# Designing a minibinder against a YgiT-type zinc finger protein

A methionine, flanked by a glycine and a proline, sits in a loop of the YgiT-type zinc finger protein from a Planctomycetota bacterium. Its flexible, greasy side chain was part of the site covered by an 82-residue helical minibinder. All structures and binding effects described here were computed, and none was measured in a laboratory.

Target sequence, possibly one domain of the protein: MGLILNAVCSACDYREEGLRLGTTHEAIALHDVEVTELYPAPCCGRVQSVAILLGMPLPSPPCAGCGQPLTLDTSQRYAIARLSGEVLSGHPCPACGERTLEFEEVERFT

Starting binder: ETLVERIERLARELAPPGEIDPEDFARQFMRQIDGARARRLARGEPVPDRPAWIAQFGALSDADFRLQADLFLDVYRNHILQ

In silico complex, binder last:
Amino acid sequence: MGLILNAVCSACDYREEGLRLGTTHEAIALHDVEVTELYPAPCCGRVQSVAILLGMPLPSPPCAGCGQPLTLDTSQRYAIARLSGEVLSGHPCPACGERTLEFEEVERFT
Amino acid sequence: ETLVERIERLARELAPPGEIDPEDFARQFMRQIDGARARRLARGEPVPDRPAWIAQFGALSDADFRLQADLFLDVYRNHILQ
């Protein structure tokens, strides 16, 4: 089960649509679970979905904007699926640096 | 500490007492670790032998390893135990 989210900053014009978060029933059934999480891509000032294949070292995926490899830093992950109280606001905006980024649920997938 | 023992310890830290069986959780997570290697081999990708594969997980920081265990705990609760 997973979510499709939009990210919207209330302090600047930054907006990102169609961010994926979570996993699929197919991946679970294959014992090859891939969990998509949200990370900043500082080289382009944006939020990016990153697939983490459980049971593998953390990846260095290409930036969706410029193609440069990202070094994932666990402390910078947007902790949406694990947030106590399910906080979707107050996150750091990757474009302006203010803690005004909000995530909006658009769709669910399985 | 073995990789299995490390996963069992994390299960006890991440989940309320009695919610899950740490030994079953670790067995299921090890299936993911082995499955990831097997799938890469099936695609013809060069992967290290199993001891080296396991060792690279053992070398992950506690924070990175805890992240993966926490992500799998959500999967385990909602999709494997159901």

In the starting model, the binder's second and third helices met the target's Gly55, Met56 and Pro57, while the fourth lay across neighboring strands. Each step made two substitutions in the parent, the best binder so far, and was compared with it.

## The methionine loop and its neighbors

The first step changed phenylalanine 29 to alanine and isoleucine 33 to glutamate, and was predicted to be deleterious. The binder's Ile33 had rested on the target's Gly55, while Phe29 only grazed the loop. No reliable pose emerged. A charge beside glycine may have been costly, as may the loss of a ring that supported the binder's fold.

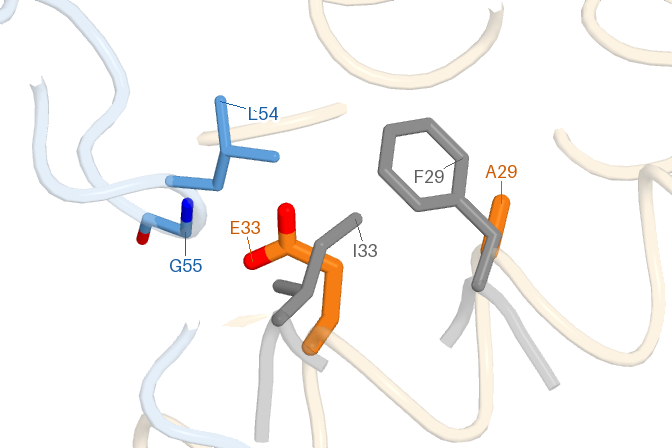
Isoleucine 33 to glutamate and phenylalanine 29 to alanine near the target's Leu54 and Gly55, with old side chains gray, new ones orange and target residues blue. The close-ups each come from a single predicted structure, whose polar contacts are dashed; the discussion ignores those that don't recur across predictions.

With phenylalanine 57 to tyrosine and aspartate 74 to phenylalanine, predicted affinity fell. The binder's Phe57 had covered the target's Gly55 to Pro57, and Asp74 had formed a salt bridge with the target's Arg82. The variant could not be placed confidently, but phenylalanine cannot supply that charge pairing.

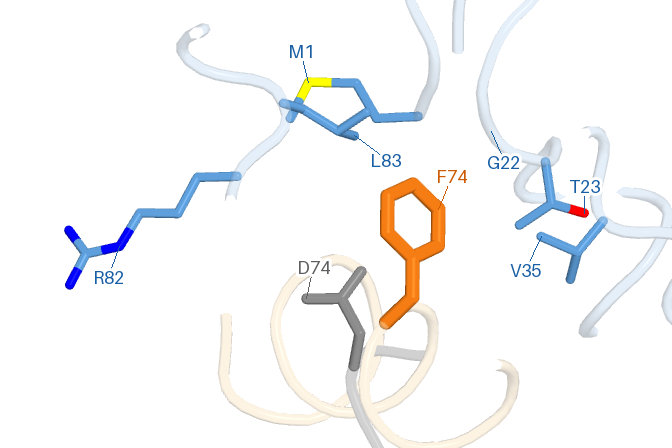
Aspartate 74 to phenylalanine, with the target's Thr23, Val35 and Arg82.

Changing aspartate 64 to glutamine and valine 75 to asparagine made binding far less likely, by the model. The aspartate had hydrogen-bonded to the target's Thr74, and the valine had touched its Ile28 and Val33. The new pose was uncertain, but a polar amide plausibly suited that greasy patch poorly.

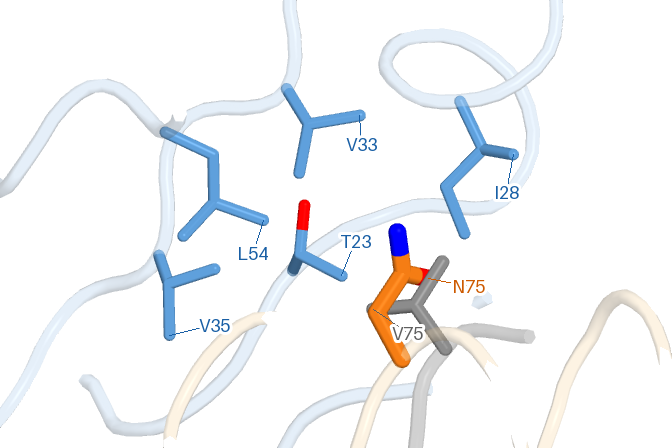
Valine 75 to asparagine, with the target's Ile28, Val33 and Leu54.

Phenylalanine 25 to tyrosine with phenylalanine 57 to tryptophan was computed to be favorable, and this variant became the parent. Position 25 made no steady target contact with either ring. The tryptophan covered the same Gly55 to Pro57 stretch of the target, perhaps more fully. Elsewhere, the binder's Arg43 gained a salt bridge to the target's Asp32, and its Asp64 a hydrogen bond to Ser60, while its Ile33 eased away from Gly55.

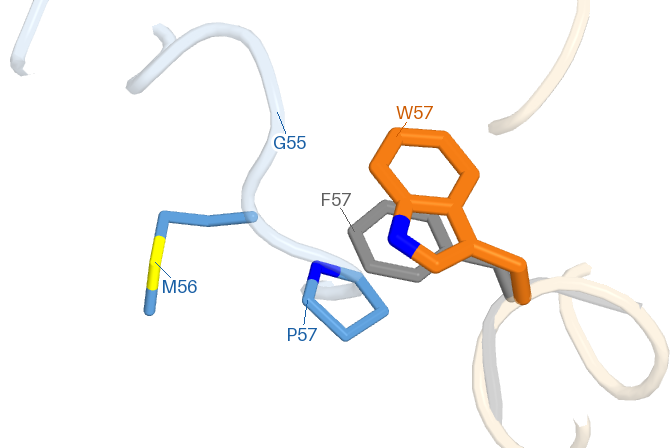
Phenylalanine 57 to tryptophan beside the target's Gly55, Met56 and Pro57, with the old binder laid onto the new pose.

Predicted affinity dropped sharply with aspartate 64 to asparagine and leucine 67 to methionine. The aspartate had hydrogen-bonded to the target's Ser60, backbone included, and the leucine had nestled among its Tyr39, Ile52, Leu72 and Thr74. No dependable pose remained. Asparagine is a weaker acceptor and methionine is more flexible, so either may have mattered.

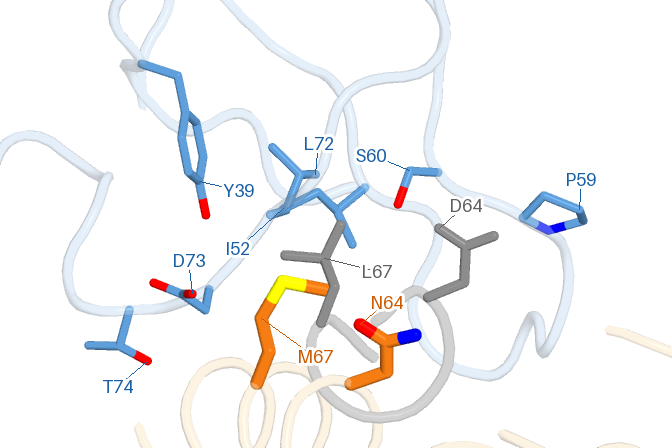
Leucine 67 to methionine and aspartate 64 to asparagine, with the target's Tyr39, Ile52, Ser60 and Leu72.

## Helix 2 and the target's Leu30 to Val33

Isoleucine 33 to arginine with arginine 40 to phenylalanine was predicted to be strongly deleterious. The isoleucine now only brushed the target's Gly55, while the arginine lay against its Met56. Those contacts explain little, and the variant had no trustworthy pose to inspect.

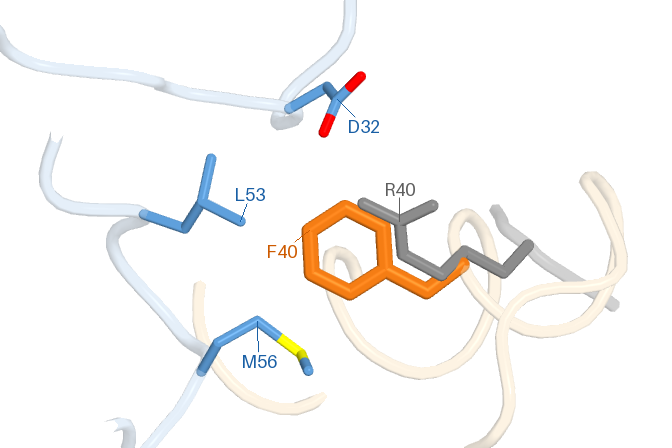
Arginine 40 to phenylalanine, with the target's Asp32, Leu53 and Met56.

Next came arginine 39 to isoleucine and glutamine 56 to proline, computed to be highly unfavorable. The arginine had paired with the target's Asp32, and the glutamine had leaned on its Pro57. The model found no convincing arrangement. Isoleucine cannot make the salt bridge, and proline may have distorted the binder's third helix.

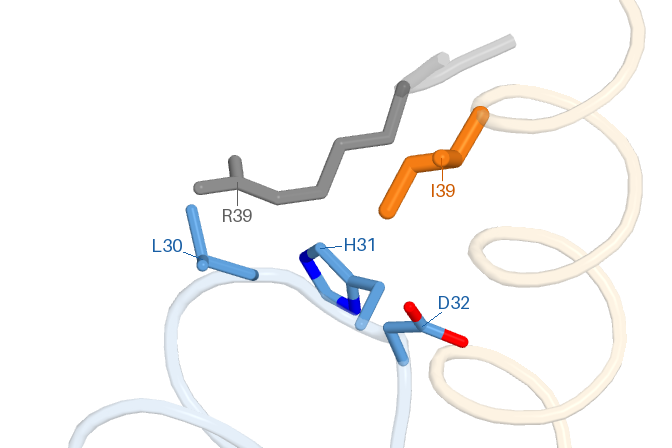
Arginine 39 to isoleucine, with the target's Leu30, His31 and Asp32.

The binder was much less likely to bind, by the model, after isoleucine 33 to leucine and glycine 35 to alanine. The original residues had only skimmed the target's Gly55 and His31, respectively. Such light contacts do not explain why these modest substitutions left the pose unresolved.

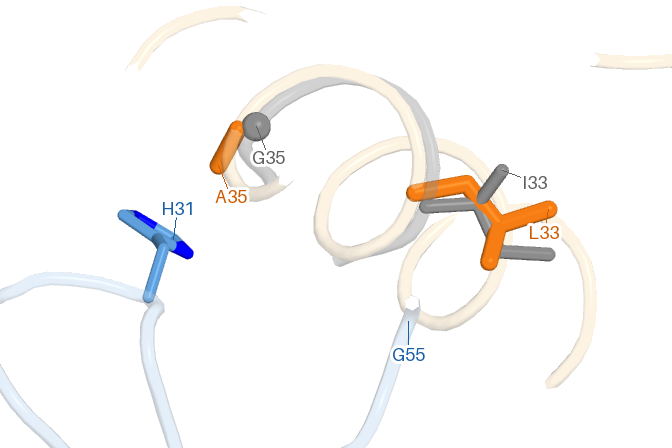
Isoleucine 33 to leucine and glycine 35 to alanine near the target's His31 and Gly55, with the variant laid onto the earlier design's pose.

Arginine 39 to glutamate with arginine 66 to lysine lowered predicted affinity. Position 66 had hardly touched the target, and the lysine made no steady contact. At position 39, a salt bridge to the target's Asp32 gave way to two neighboring negative charges, a likely source of the penalty.

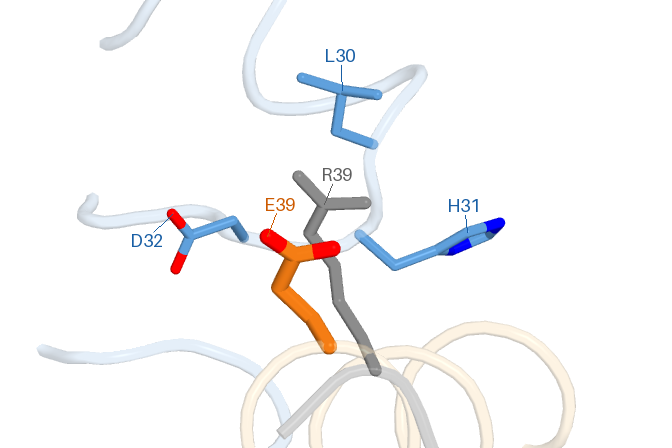
Arginine 39 to glutamate, with the target's Leu30, His31 and Asp32.

Glutamine 32 to tyrosine and arginine 40 to asparagine were together computed to be unfavorable. The tyrosine touched the target's His31, Val33 and Leu54 but lacked the glutamine's backbone hydrogen bonds. The asparagine still reached the target's Met56. The ring may have fitted poorly, or the short amide may have covered methionine less well.

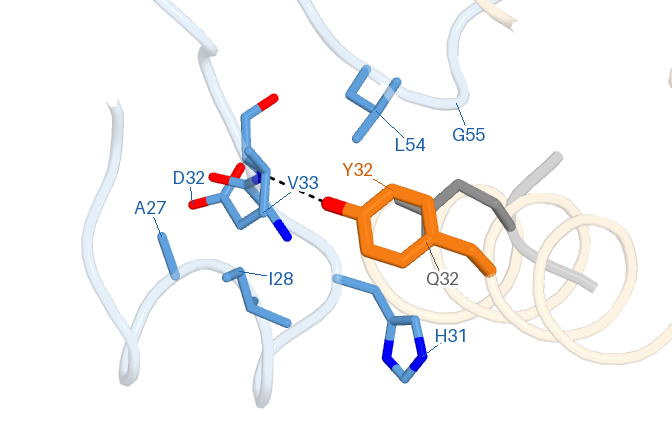
Glutamine 32 to tyrosine, with the target's His31, Val33 and Leu54.

## The surface from Leu54 to Leu58

Arginine 40 to leucine with leucine 60 to valine was predicted to be neutral, so the parent stayed. The new leucine kept the contact with the target's Met56, and the valine those with its Pro57 and Leu58, suggesting that aliphatic carbon sufficed there. The binder's Arg31 gained a hydrogen bond to the target's His31, while its Arg43 lost the bridge to Asp32.

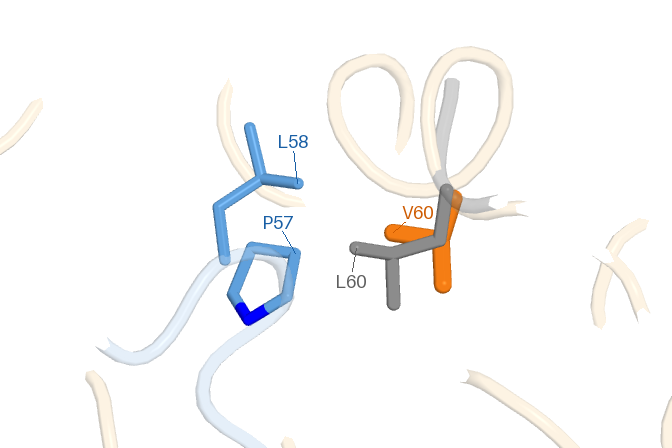
Leucine 60 to valine beside the target's Pro57 and Leu58, with the old binder laid onto the new pose.

Predicted affinity rose greatly with glutamine 32 to leucine and valine 75 to tyrosine, and both were carried forward. The leucine traded backbone hydrogen bonds for packing against the target's Val33, Leu54 and Gly55. The tyrosine kept the valine's contact with Leu54 and also reached the target's Thr23 and Val33. Together they probably buried this hydrophobic patch better, though their shares cannot be separated.

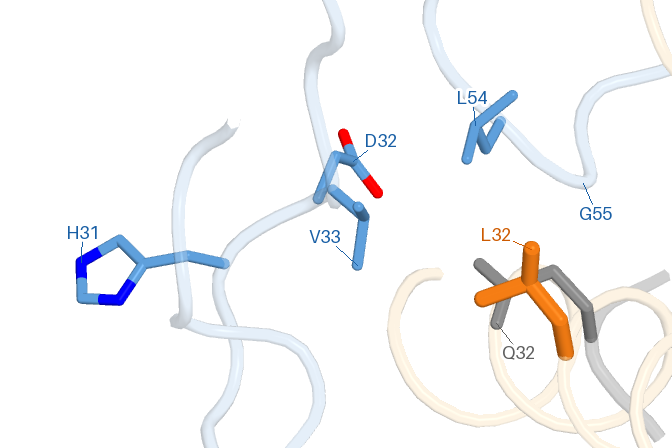
Glutamine 32 to leucine, with the target's Val33, Leu54 and Gly55.

Glutamine 56 to alanine with glutamine 68 to glutamate was computed to be very unfavorable. The binder's Gln56 had touched the target's Pro57, and Gln68 had hydrogen-bonded to the target backbone at Leu53, Gly55 and Met56. The variant's placement was unreliable. Glutamate lacks the amide's donor hydrogens, so it may have left a charge facing backbone carbonyls.

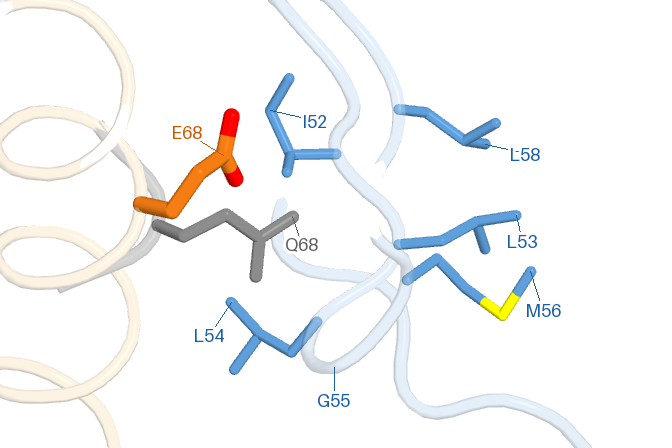
Glutamine 68 to glutamate near the target's Leu53, Gly55 and Met56, with the variant laid onto the earlier design's pose.

## The outer helix and the interface rim

Leucine 14 to arginine with proline 22 to glutamate made binding more likely, by the model, giving a new parent. Neither position touched the target steadily, before or after. The binder's Arg39 and Leu71 picked up the target's His31 and Thr74, respectively, while other contacts faded. These shifts do not explain the gain, which may have come through the binder's own fold.

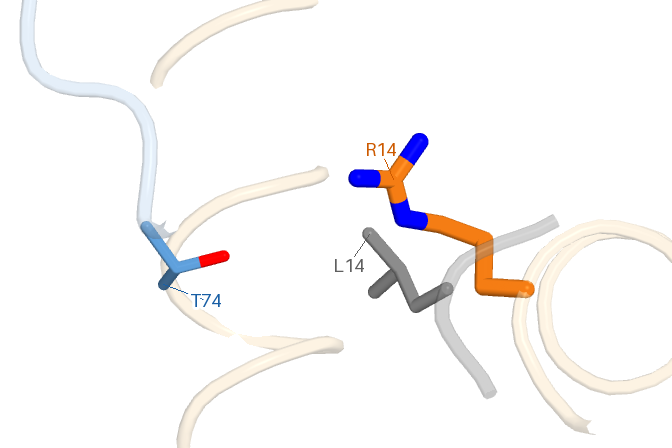
Leucine 14 to arginine, with the target's Thr74.

Alanine 63 to leucine with aspartate 74 to glutamine was predicted to be highly deleterious. The leucine packed against the target's Thr71, which the alanine had only grazed. The glutamine hydrogen-bonded to the target's Glu37 and Arg77, relieving a like-charge contact with the first but giving up a salt bridge with the second. That bridge may have been worth more, or the leucine may have crowded the rim.

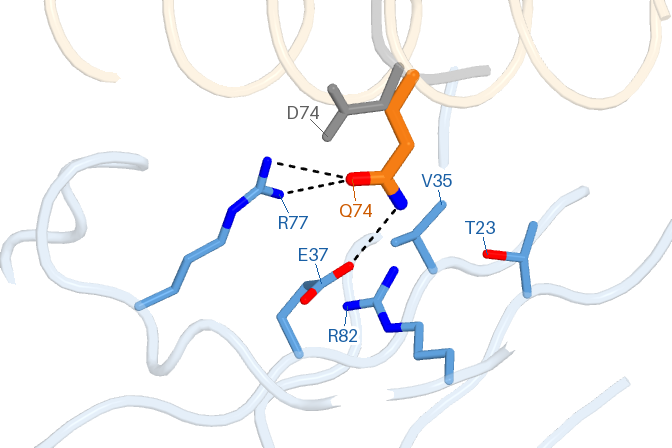
Aspartate 74 to glutamine, with the target's Glu37, Arg77 and Arg82.

Predicted affinity fell steeply with arginine 43 to tyrosine and leucine 60 to methionine. The arginine had bonded to the target's Leu30 backbone and paired with its Asp32, whereas the tyrosine made no lasting contact. The methionine kept the target's Pro57 but lost Leu58. Both losses plausibly contributed.

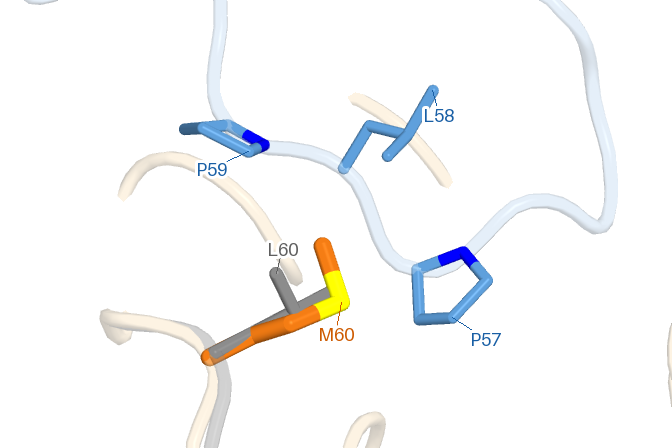
Leucine 60 to methionine, with the target's Pro57, Leu58 and Pro59.

Alanine 36 to glutamate with alanine 63 to arginine left the binder far less likely to bind, by the model. Its Ala36 had sat against the target's Gly55 and Met56, and Ala63 had lightly touched Thr71 and Leu72. No credible pose was found, perhaps because long, charged side chains did not fit these spaces.

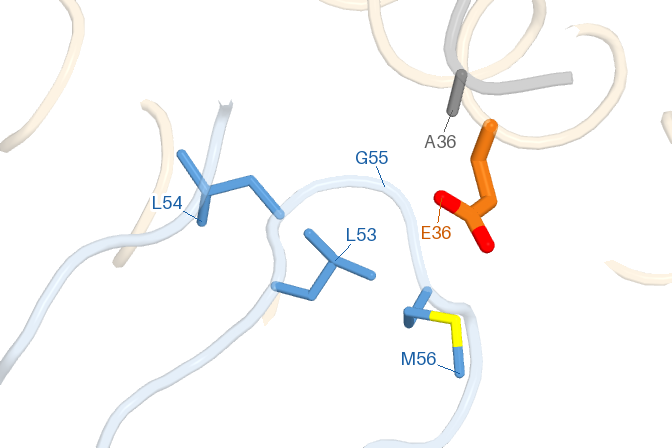
Alanine 36 to glutamate, with the target's Leu54, Gly55 and Met56.

## What this target wants from a binder

The best design carried Arg14, Glu22, Tyr25, Leu32, Trp57 and Tyr75. It was predicted to bind far better than the start, with a confidently modelled interface.

Final binder: ETLVERIERLARERAPPGEIDEEDYARQFMRLIDGARARRLARGEPVPDRPAWIAQWGALSDADFRLQADLFLDYYRNHILQ

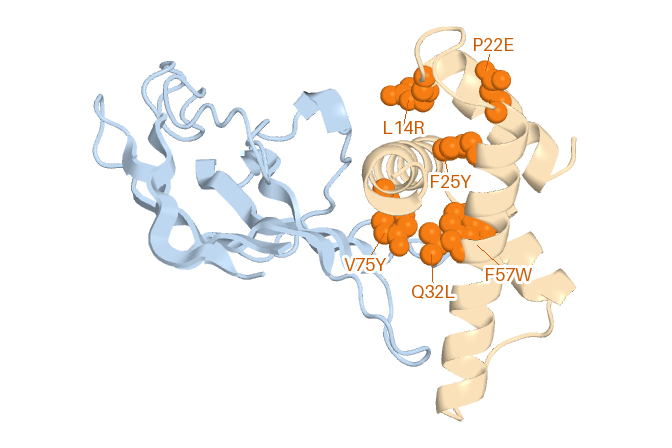
The final complex, with the target pale blue, the binder pale orange and side chains that differ from the start as orange spheres.

Substitutions came in pairs, so preferences at single positions are inferences. The predictions favor a hydrophobic cover for the target's Leu54 to Leu58: the binder's Leu32 and Tyr75 on Leu54, a small Ala36 against Gly55, Trp53 and Trp57 over Met56 and Pro57, and leucine or valine at position 60. The binder's Leu67 and Leu71 extend that cover to the target's Ile52.

Around this core, the predictions favor matched polar partners: the binder's Gln68 for the loop backbone, Asp64 for the target's Ser60, Arg39 and Arg43 for its Asp32, and Asp74 for its Arg77. They argue against an acid facing the target's Asp32, charged or small polar groups on the hydrophobic core, bulk at binder position 63, and replacing the binder's Ile33, Gln56 or either aspartate, even with a close chemical relative.